User: What is the target?

Expert: It is a STAS/SEC14 domain-containing protein from Anaerolineae, possibly just one domain of it. The site combines strand residues near the N-terminus with one face of a helix and nearby loops.

User: The binder is a nanobody, and both chains are numbered sequentially.

Target: MSTVVTILKNDAATLMYHPDTKIVHHVFHKGAHGKQFHEVLDAGLEVLQEFQATKWLSDDRLAGTLLQEDRDWIFNDWFPRVVAEGWKYWAWVLPRQVDSIKNAQETAHMWRPYGLKVMYFSYPEPALLWLAKQD

Starting nanobody: EVQLVESGGGLVQAGGSLRLSCAASGFALSNAGVYWYRQAPGKEREWVAAIRRSGKINYADSVKGRFTISRDNSKNTVYLQMNSLKPEDTAVYYCNVLRKGAGGEAEEYWGQGTQVTVSS

Co-folded model of the target and the binder:
Amino acid sequence: MSTVVTILKNDAATLMYHPDTKIVHHVFHKGAHGKQFHEVLDAGLEVLQEFQATKWLSDDRLAGTLLQEDRDWIFNDWFPRVVAEGWKYWAWVLPRQVDSIKNAQETAHMWRPYGLKVMYFSYPEPALLWLAKQD
Amino acid sequence: EVQLVESGGGLVQAGGSLRLSCAASGFALSNAGVYWYRQAPGKEREWVAAIRRSGKINYADSVKGRFTISRDNSKNTVYLQMNSLKPEDTAVYYCNVLRKGAGGEAEEYWGQGTQVTVSS
């Protein structure tokens, strides 16, 4: 049974890497903003680049609402950098709220141009299975 | 062949200090991420601290300000300096290495663990 490596962990977030399936995997445990938010995502980019991974699981079930500055940063700075390093498959475990799929579709214009293959999930286990099947 | 050997554990009174070492052979630690975990009896393994291949360092909130991780490339060793130890720090401490293998795949290695016991 393969293990999962924890890259960083604090009360706001855990960042993991799955070596056998090459999945970068973050979990937000509560809202994170600014430097803390950037550090989690940039650490994941480092791991994706180091191991030439193409798969990212975002577990945002407990994530808070993004501040405008963080939204601008993630879509205008972070996304292009990770795609440039080979990101292809995004499994997004959506926030726990009514209409979360509809909300994700309404924001799709912000990330769809980057050409990711995206799938939405309610729980991380199916997301891991879906990502494991991607090349 | 890759080997990791932890050392430096022992028995210490609350408020005391210990320095753990993780010495590697078979590859350069400067080319790898090094992660400290601990496991108390009957509990799940808990992540403690990391020094990534880039040199960036992160700590679990429970140890931040008390523990310091460092790397000495000349000795191919990573250290975990543990100050202001508390009874809840009692655990077996493991070093874990994540490196890029010859074929480009991530390879994960574990040391044998070193016991830290903090008495009240």
């Amino acid at each position: 049974m393969s293990t999962v490596v924890t890259i960083l962990k604090n009360d706001a977030a855990t960042l993991m890497y799955h070596p056998d399936t090459k999945i970068v995997h973050h979990v937000f445990h509560k809202g994170a903003h600014g430097k803390q938010f950037h550090e989690v995502l940039d650490a994941g980019l480092e791991v994706l680049q180091e191991f030439q991974a193409t798969k990212w699981l975002s577990d945002d079930r407990l994530a808070g609402t993004l501040l405008q500055e963080d939204r601008d940063w993630i879509f205008n700075d972070w996304f292009p950098r990770v795609v440039a390093e080979g990101w292809k498959y995004w499994a997004w475990v959506l926030p726990r709220q009514v209409d979360s799929i509809k909300n994700a579709q309404e924001t799709a214009h912000m990330w769809r141009p980057y050409g990711l293959k995206v799938m939405y999930f309610s729980y991380p286990e199916p997301a891991l299975l879906w990502l494991a099947k991607q090349d | 062949e890759v080997q990791l050997v932890e050392s430096g554990g022992g028995l210490v009174q609350a408020g005391g200090s210990l320095r753990l070492s993780c010495a590697a052979s078979g590859f350069a630690l400067s080319n790898a991420g090094v992660y400290w975990y601990r496991q108390a009896p009957g509990k799940e393994r808990e992540w403690v601290a990391a020094i990534r291949r880039s040199g960036k360092i992160n700590y679990a909130d429970s140890v931040k300000g008390r523990f310091t991780i460092s790397r000495d490339n000349s000795k191919n060793t990573v250290y975990l300096q543990m100050n202001s130890l508390k009874p809840e720090d009692t655990a077996v401490y493991y070093c874990n290495v994540l490196r890029k293998g010859a074929g480009g795949e991530a390879e994960e290695y574990w040391g044998q663990g070193t016991q830290v016991t903090v008495s009240s």

How do they meet?

Expert: All structures and outcomes here are computed, and none is measured. The binder's Y35 and W47 lie along the target strand around I7, while its CDR2 faces the acidic E46 and E50 on the target helix. Its CDR3 reaches target V5, P19 and F51.

User: What does the binder mutant R52→K/A106→M do?

Expert: Computed binding drops sharply. In CDR2, R52 lay against target I7 and A43 and formed a salt bridge with E46; in CDR3, A106 touched target Y17, P19 and F51. Lysine may lack arginine's reach, or methionine may be too large, but the mutant has no reliable placement to inspect.

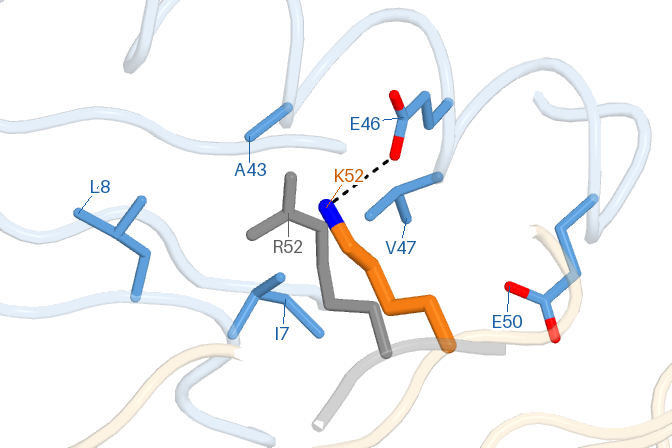
R52→K near target I7, A43 and E46, with the old side chain gray, the new one orange and target residues blue. Here and below, any dashes link polar atoms that lie close in one sampled model; the text goes by what most predictions agree on, which may be fewer bonds.

User: And R53→L/E108→H?

Expert: Computed binding is about level, so the starting design stays. L53 gives up a salt bridge with target E50 but rests against E50 and F51. H108 trades a hydrogen bond to target T3 for packing there, and still touches V5. The gains and losses may cancel.

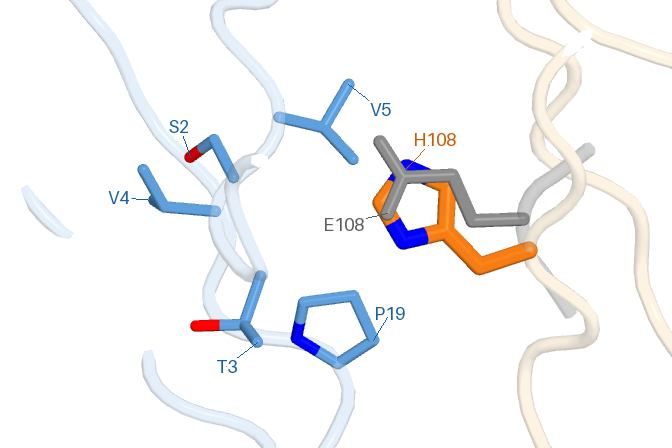
E108→H beside target T3 and V5.

User: How about Y35→H/S54→P/Y59→F/R99→L?

Expert: It is expected to be a far weaker binder, with no dependable pose. Y35 in CDR1 covered target V5 and I7, and S54 hydrogen-bonded to target E46, which proline's side chain cannot do. Y59 and R99 only grazed the target, so the first two mutations are likelier causes.

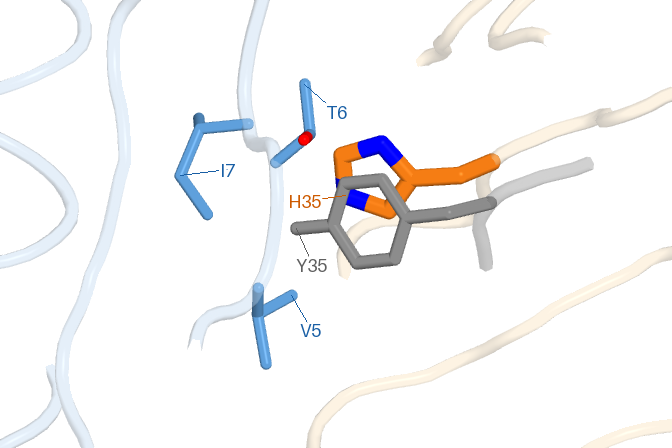
Y35→H beside target V5, T6 and I7.

User: What about Y35→W/R99→E/A106→V/E108→T?

Expert: This mutant comes out far behind in the prediction, and its position is uncertain. Tryptophan may crowd target V5 and I7, as valine may near P19 and F51. E108's hydrogen bond to target T3 is also at stake, so no single cause stands out.

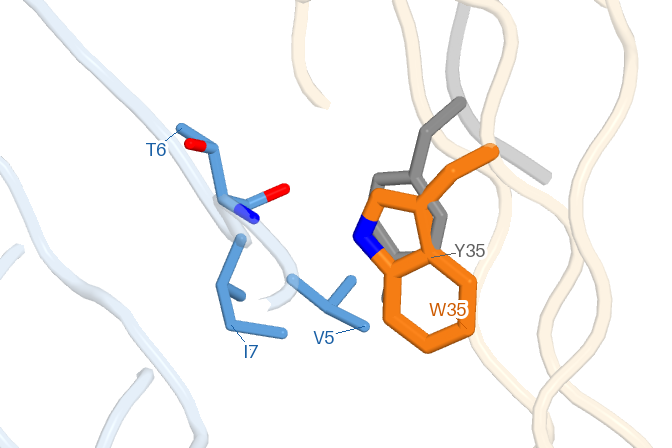
Y35→W near target V5, T6 and I7.

User: Next, Y35→N/L98→H?

Expert: These mutations are expected to reduce affinity greatly, and no convincing complex emerges. Y35 and CDR3's L98 both met target V5, and L98 also touched F51. Polar replacements probably suit this hydrophobic patch poorly.

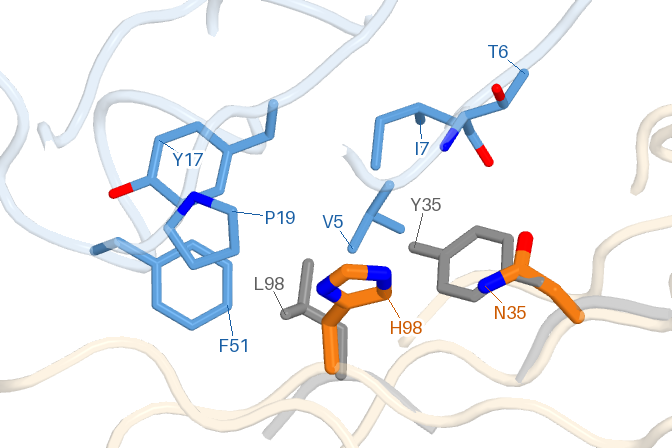
Y35→N/L98→H laid onto the earlier pose, near target V5, I7 and F51.

User: What happens with A50→M/R99→H?

Expert: Computed binding goes down steeply. The binder's A50 only brushed target I7, and R99 only brushed F51, so lost contacts explain little. Methionine may not fit at position 50, though there is no trustworthy pose to check.

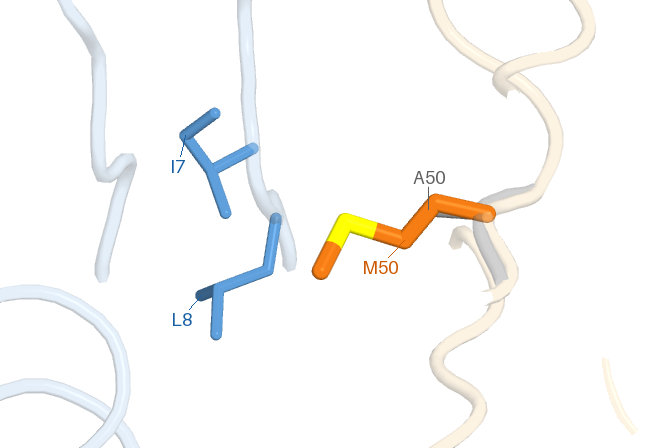
A50→M laid onto the earlier pose, near target I7 and L8.

User: And A50→Y/N58→F?

Expert: The prediction puts it far behind, without a settled pose. Both CDR2 positions face the target strand, A50 near I7 and N58 against L8. Either new ring could crowd the interface.

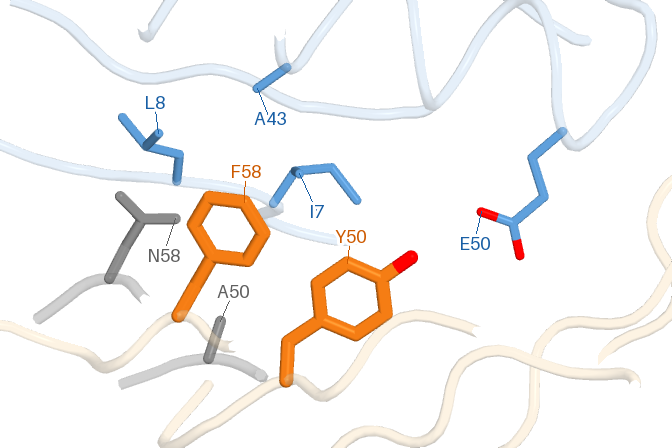
A50→Y/N58→F near target I7, L8 and A43.

User: How does R53→T/N58→T/R99→Y/G104→L fare?

Expert: A much weaker binder is expected, with no clear placement. The mutations remove R53's salt bridge with target E50, replace N58 beside target L8, and alter two CDR3 residues that skimmed target F51. Losing glycine might restrict that loop, but the cause is unresolved.

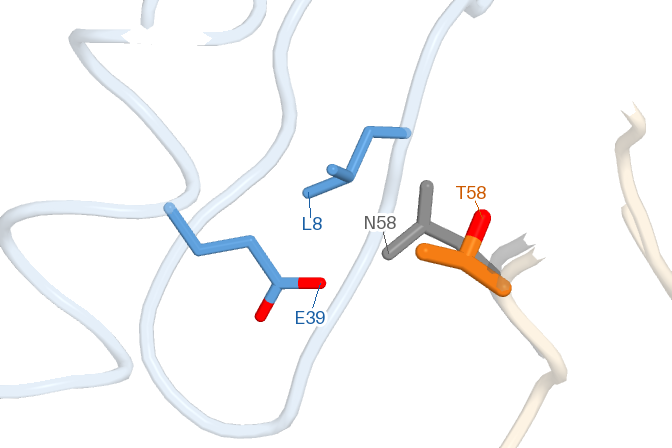
N58→T near target L8 and E39.

User: What about K100→A/E108→Y?

Expert: Computed binding goes up strongly, and this becomes the best design so far. K100 touched target F51, whereas A100 nestles against both E50 and F51. Y108 rests on target T3, losing glutamate's hydrogen bond and its V5 contact, and R53's salt bridge to E50 disappears. The smaller residue may let CDR3 sit closer, though neither mutation is tested alone.

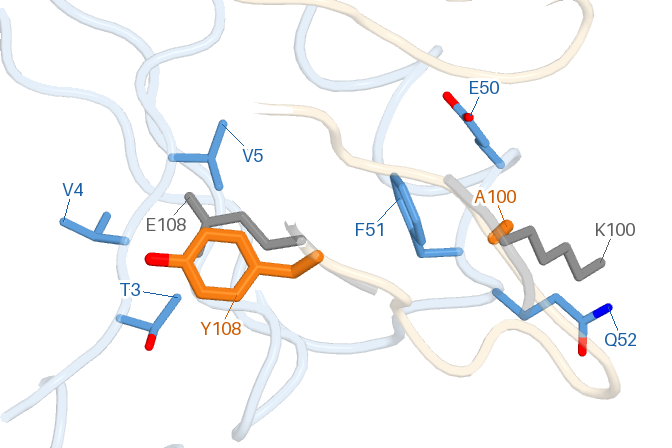
K100→A/E108→Y near target T3, V5, E50 and F51.

User: From there, R53→K/S54→K/A100→F/G104→Y?

Expert: It falls far behind in the prediction and cannot be placed reliably. S54's hydrogen bond to target E46 is at risk, and rings replace small CDR3 residues beside target E50 and F51. Crowding is plausible, despite the lysines' complementary charge near the acidic helix.

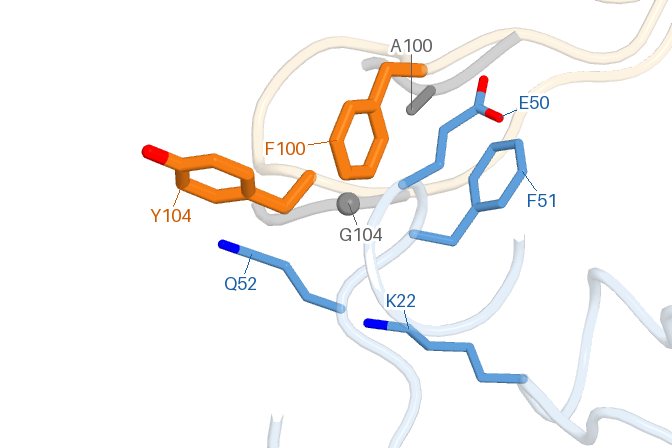
A100→F/G104→Y near target K22, E50, F51 and Q52.

User: And K56→T/G101→V?

Expert: Little change in affinity is expected, so neither is kept. T56 only grazes target E46, where K56 formed a salt bridge, and position 101 makes no lasting contact either way. That bridge seems dispensable.

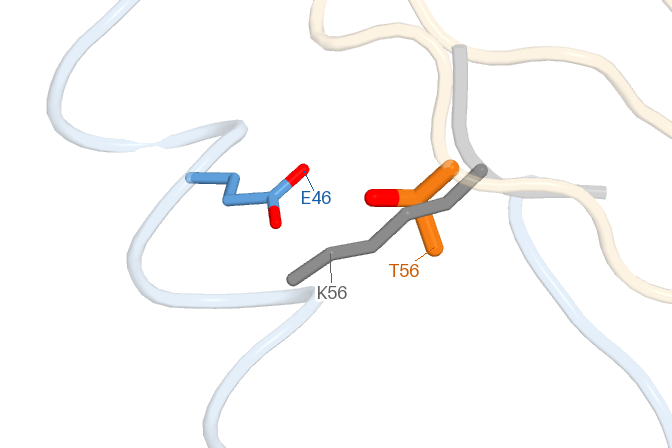
K56→T beside target E46.

User: What does K56→N/Y59→D/G103→A/Y108→K do?

Expert: It roughly ties in the prediction and is not adopted. N56 replaces the salt bridge to target E46 with a hydrogen bond, and K108 hydrogen-bonds to the target backbone at S2 and T3. D59 and A103 stay peripheral. These polar contacts may simply substitute for the old ones.

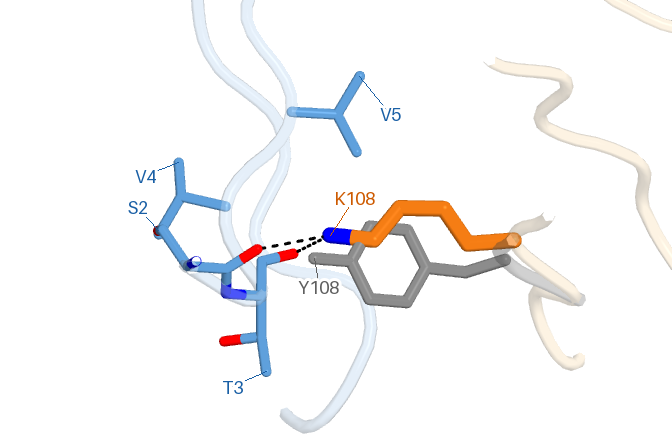
Y108→K beside target S2 and T3.

User: How about A28→S/R53→L/G101→L/Y108→H?

Expert: This set is expected to enhance affinity, making it the best design so far. H108 keeps the contact with target T3, adds a hydrogen bond to its backbone and reaches V5. L53 leans on target E50 as arginine did, while S28 and L101 make no steady contact. Framework R45 and W110 now touch target M1. The N-terminal contacts may explain the gain, but no mutation is isolated.

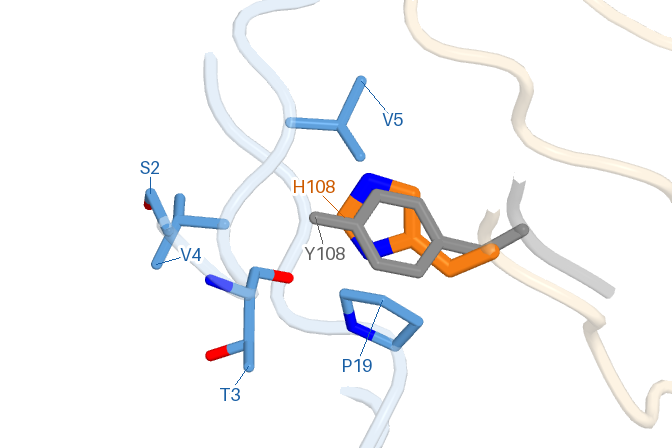
Y108→H beside target T3 and V5.

User: Next, K56→Y/A106→D?

Expert: Computed binding goes down by a wide margin. Y56 loses the salt bridge to target E46. D106 hydrogen-bonds to target Y17 and presses against P19 and F51, where alanine touched only F51. Since other replacements of K56 are tolerated, burying a charge among these rings is the likelier cost.

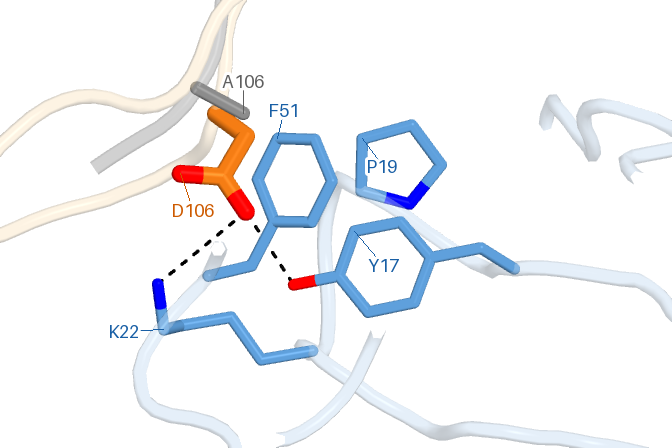
A106→D near target Y17, P19 and F51.

User: And N58→F/L98→Y?

Expert: The mutant comes out ahead in the prediction and is now the best design so far. N58 touched only target L8, whereas F58 spans I7, L8, E39 and A43, a largely hydrophobic surface between strand and helix. Y98 keeps target V5 but loses P19 and F51. The binder's R52 gains a salt bridge to target E50, while its Y37 loses a hydrogen bond to T6. With F58 accommodated here, A50→Y looks the likelier problem in their earlier pairing.

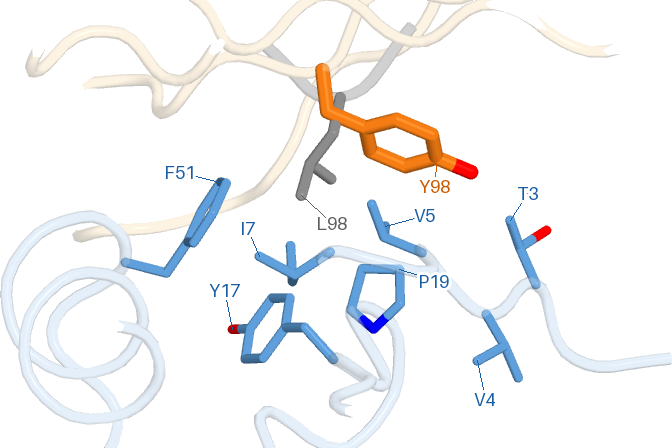
L98→Y near target V5, P19 and F51.

User: What about Y98→L/E105→D?

Expert: Computed binding holds about steady, so neither is retained. L98 regains target F51 and Y37's hydrogen bond returns, while D105, like glutamate, skims target K22 and F51. This suggests that F58 supplies most of the preceding gain.

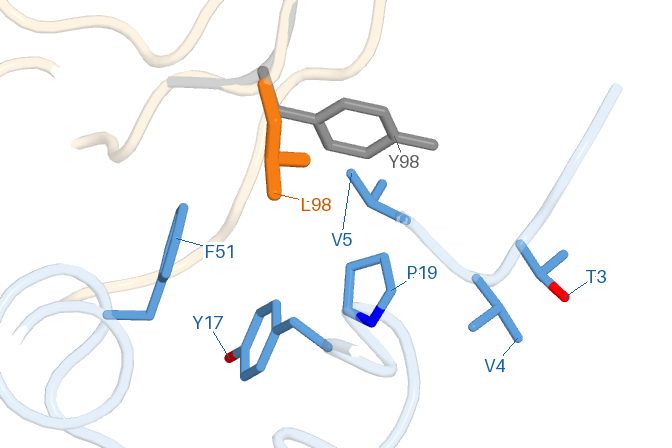
Y98→L near target V5 and F51.

User: And Y35→K/G103→A?

Expert: It is expected to be a far weaker binder, with no credible pose. Lysine brings charge where Y35 covered target V5 and I7, and G103's backbone hydrogen-bonded to target K22. G103→A appears in an earlier neutral mutant, so losing tyrosine probably matters more.

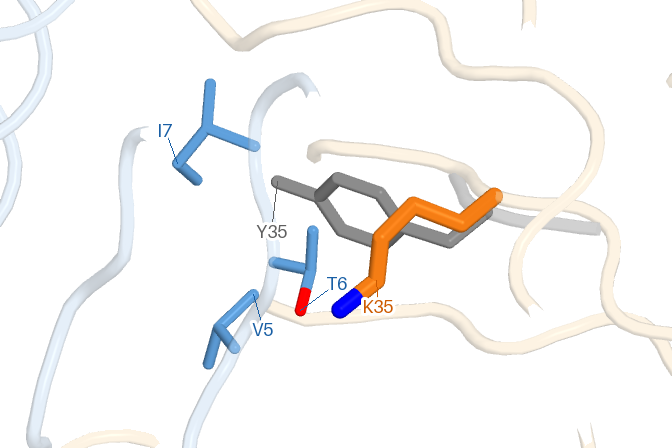
Y35→K laid onto the earlier pose, near target V5, T6 and I7.

User: Which design is best overall?

Expert: The one carrying A28→S/R53→L/N58→F/L98→Y/K100→A/G101→L/E108→H. It comes out far ahead of the start in the prediction, with a confidently modelled interface.

Final nanobody: EVQLVESGGGLVQAGGSLRLSCAASGFSLSNAGVYWYRQAPGKEREWVAAIRLSGKIFYADSVKGRFTISRDNSKNTVYLQMNSLKPEDTAVYYCNVYRALAGGEAEHYWGQGTQVTVSS

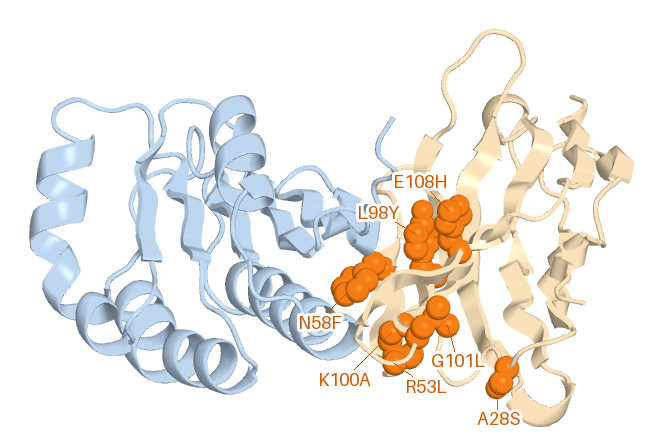
The final complex, with the target pale blue, the binder pale orange and side chains that differ from the start as orange spheres.

User: What does this target want from a binder?

Expert: The predictions favor aromatic cover for the target strand: binder Y35 on V5 and I7, W47 along T6 to K9, and F58 reaching across to the helix. Position 98 takes leucine or tyrosine against target V5.

At the helix, they favor keeping binder R52 for salt bridges to E46 and E50, and S54 for a hydrogen bond to E46. Positive charge at 53 and 56 appears optional. Beside target F51, alanine suits binder positions 100 and 106. Histidine at 108 accompanies a gain, though it is not among the final design's main contacts.

The predictions disfavor replacing Y35, enlarging A50, adding bulk at 104, and adding bulk or charge at 106. Each of those changes comes with other mutations, so these warnings remain inferences.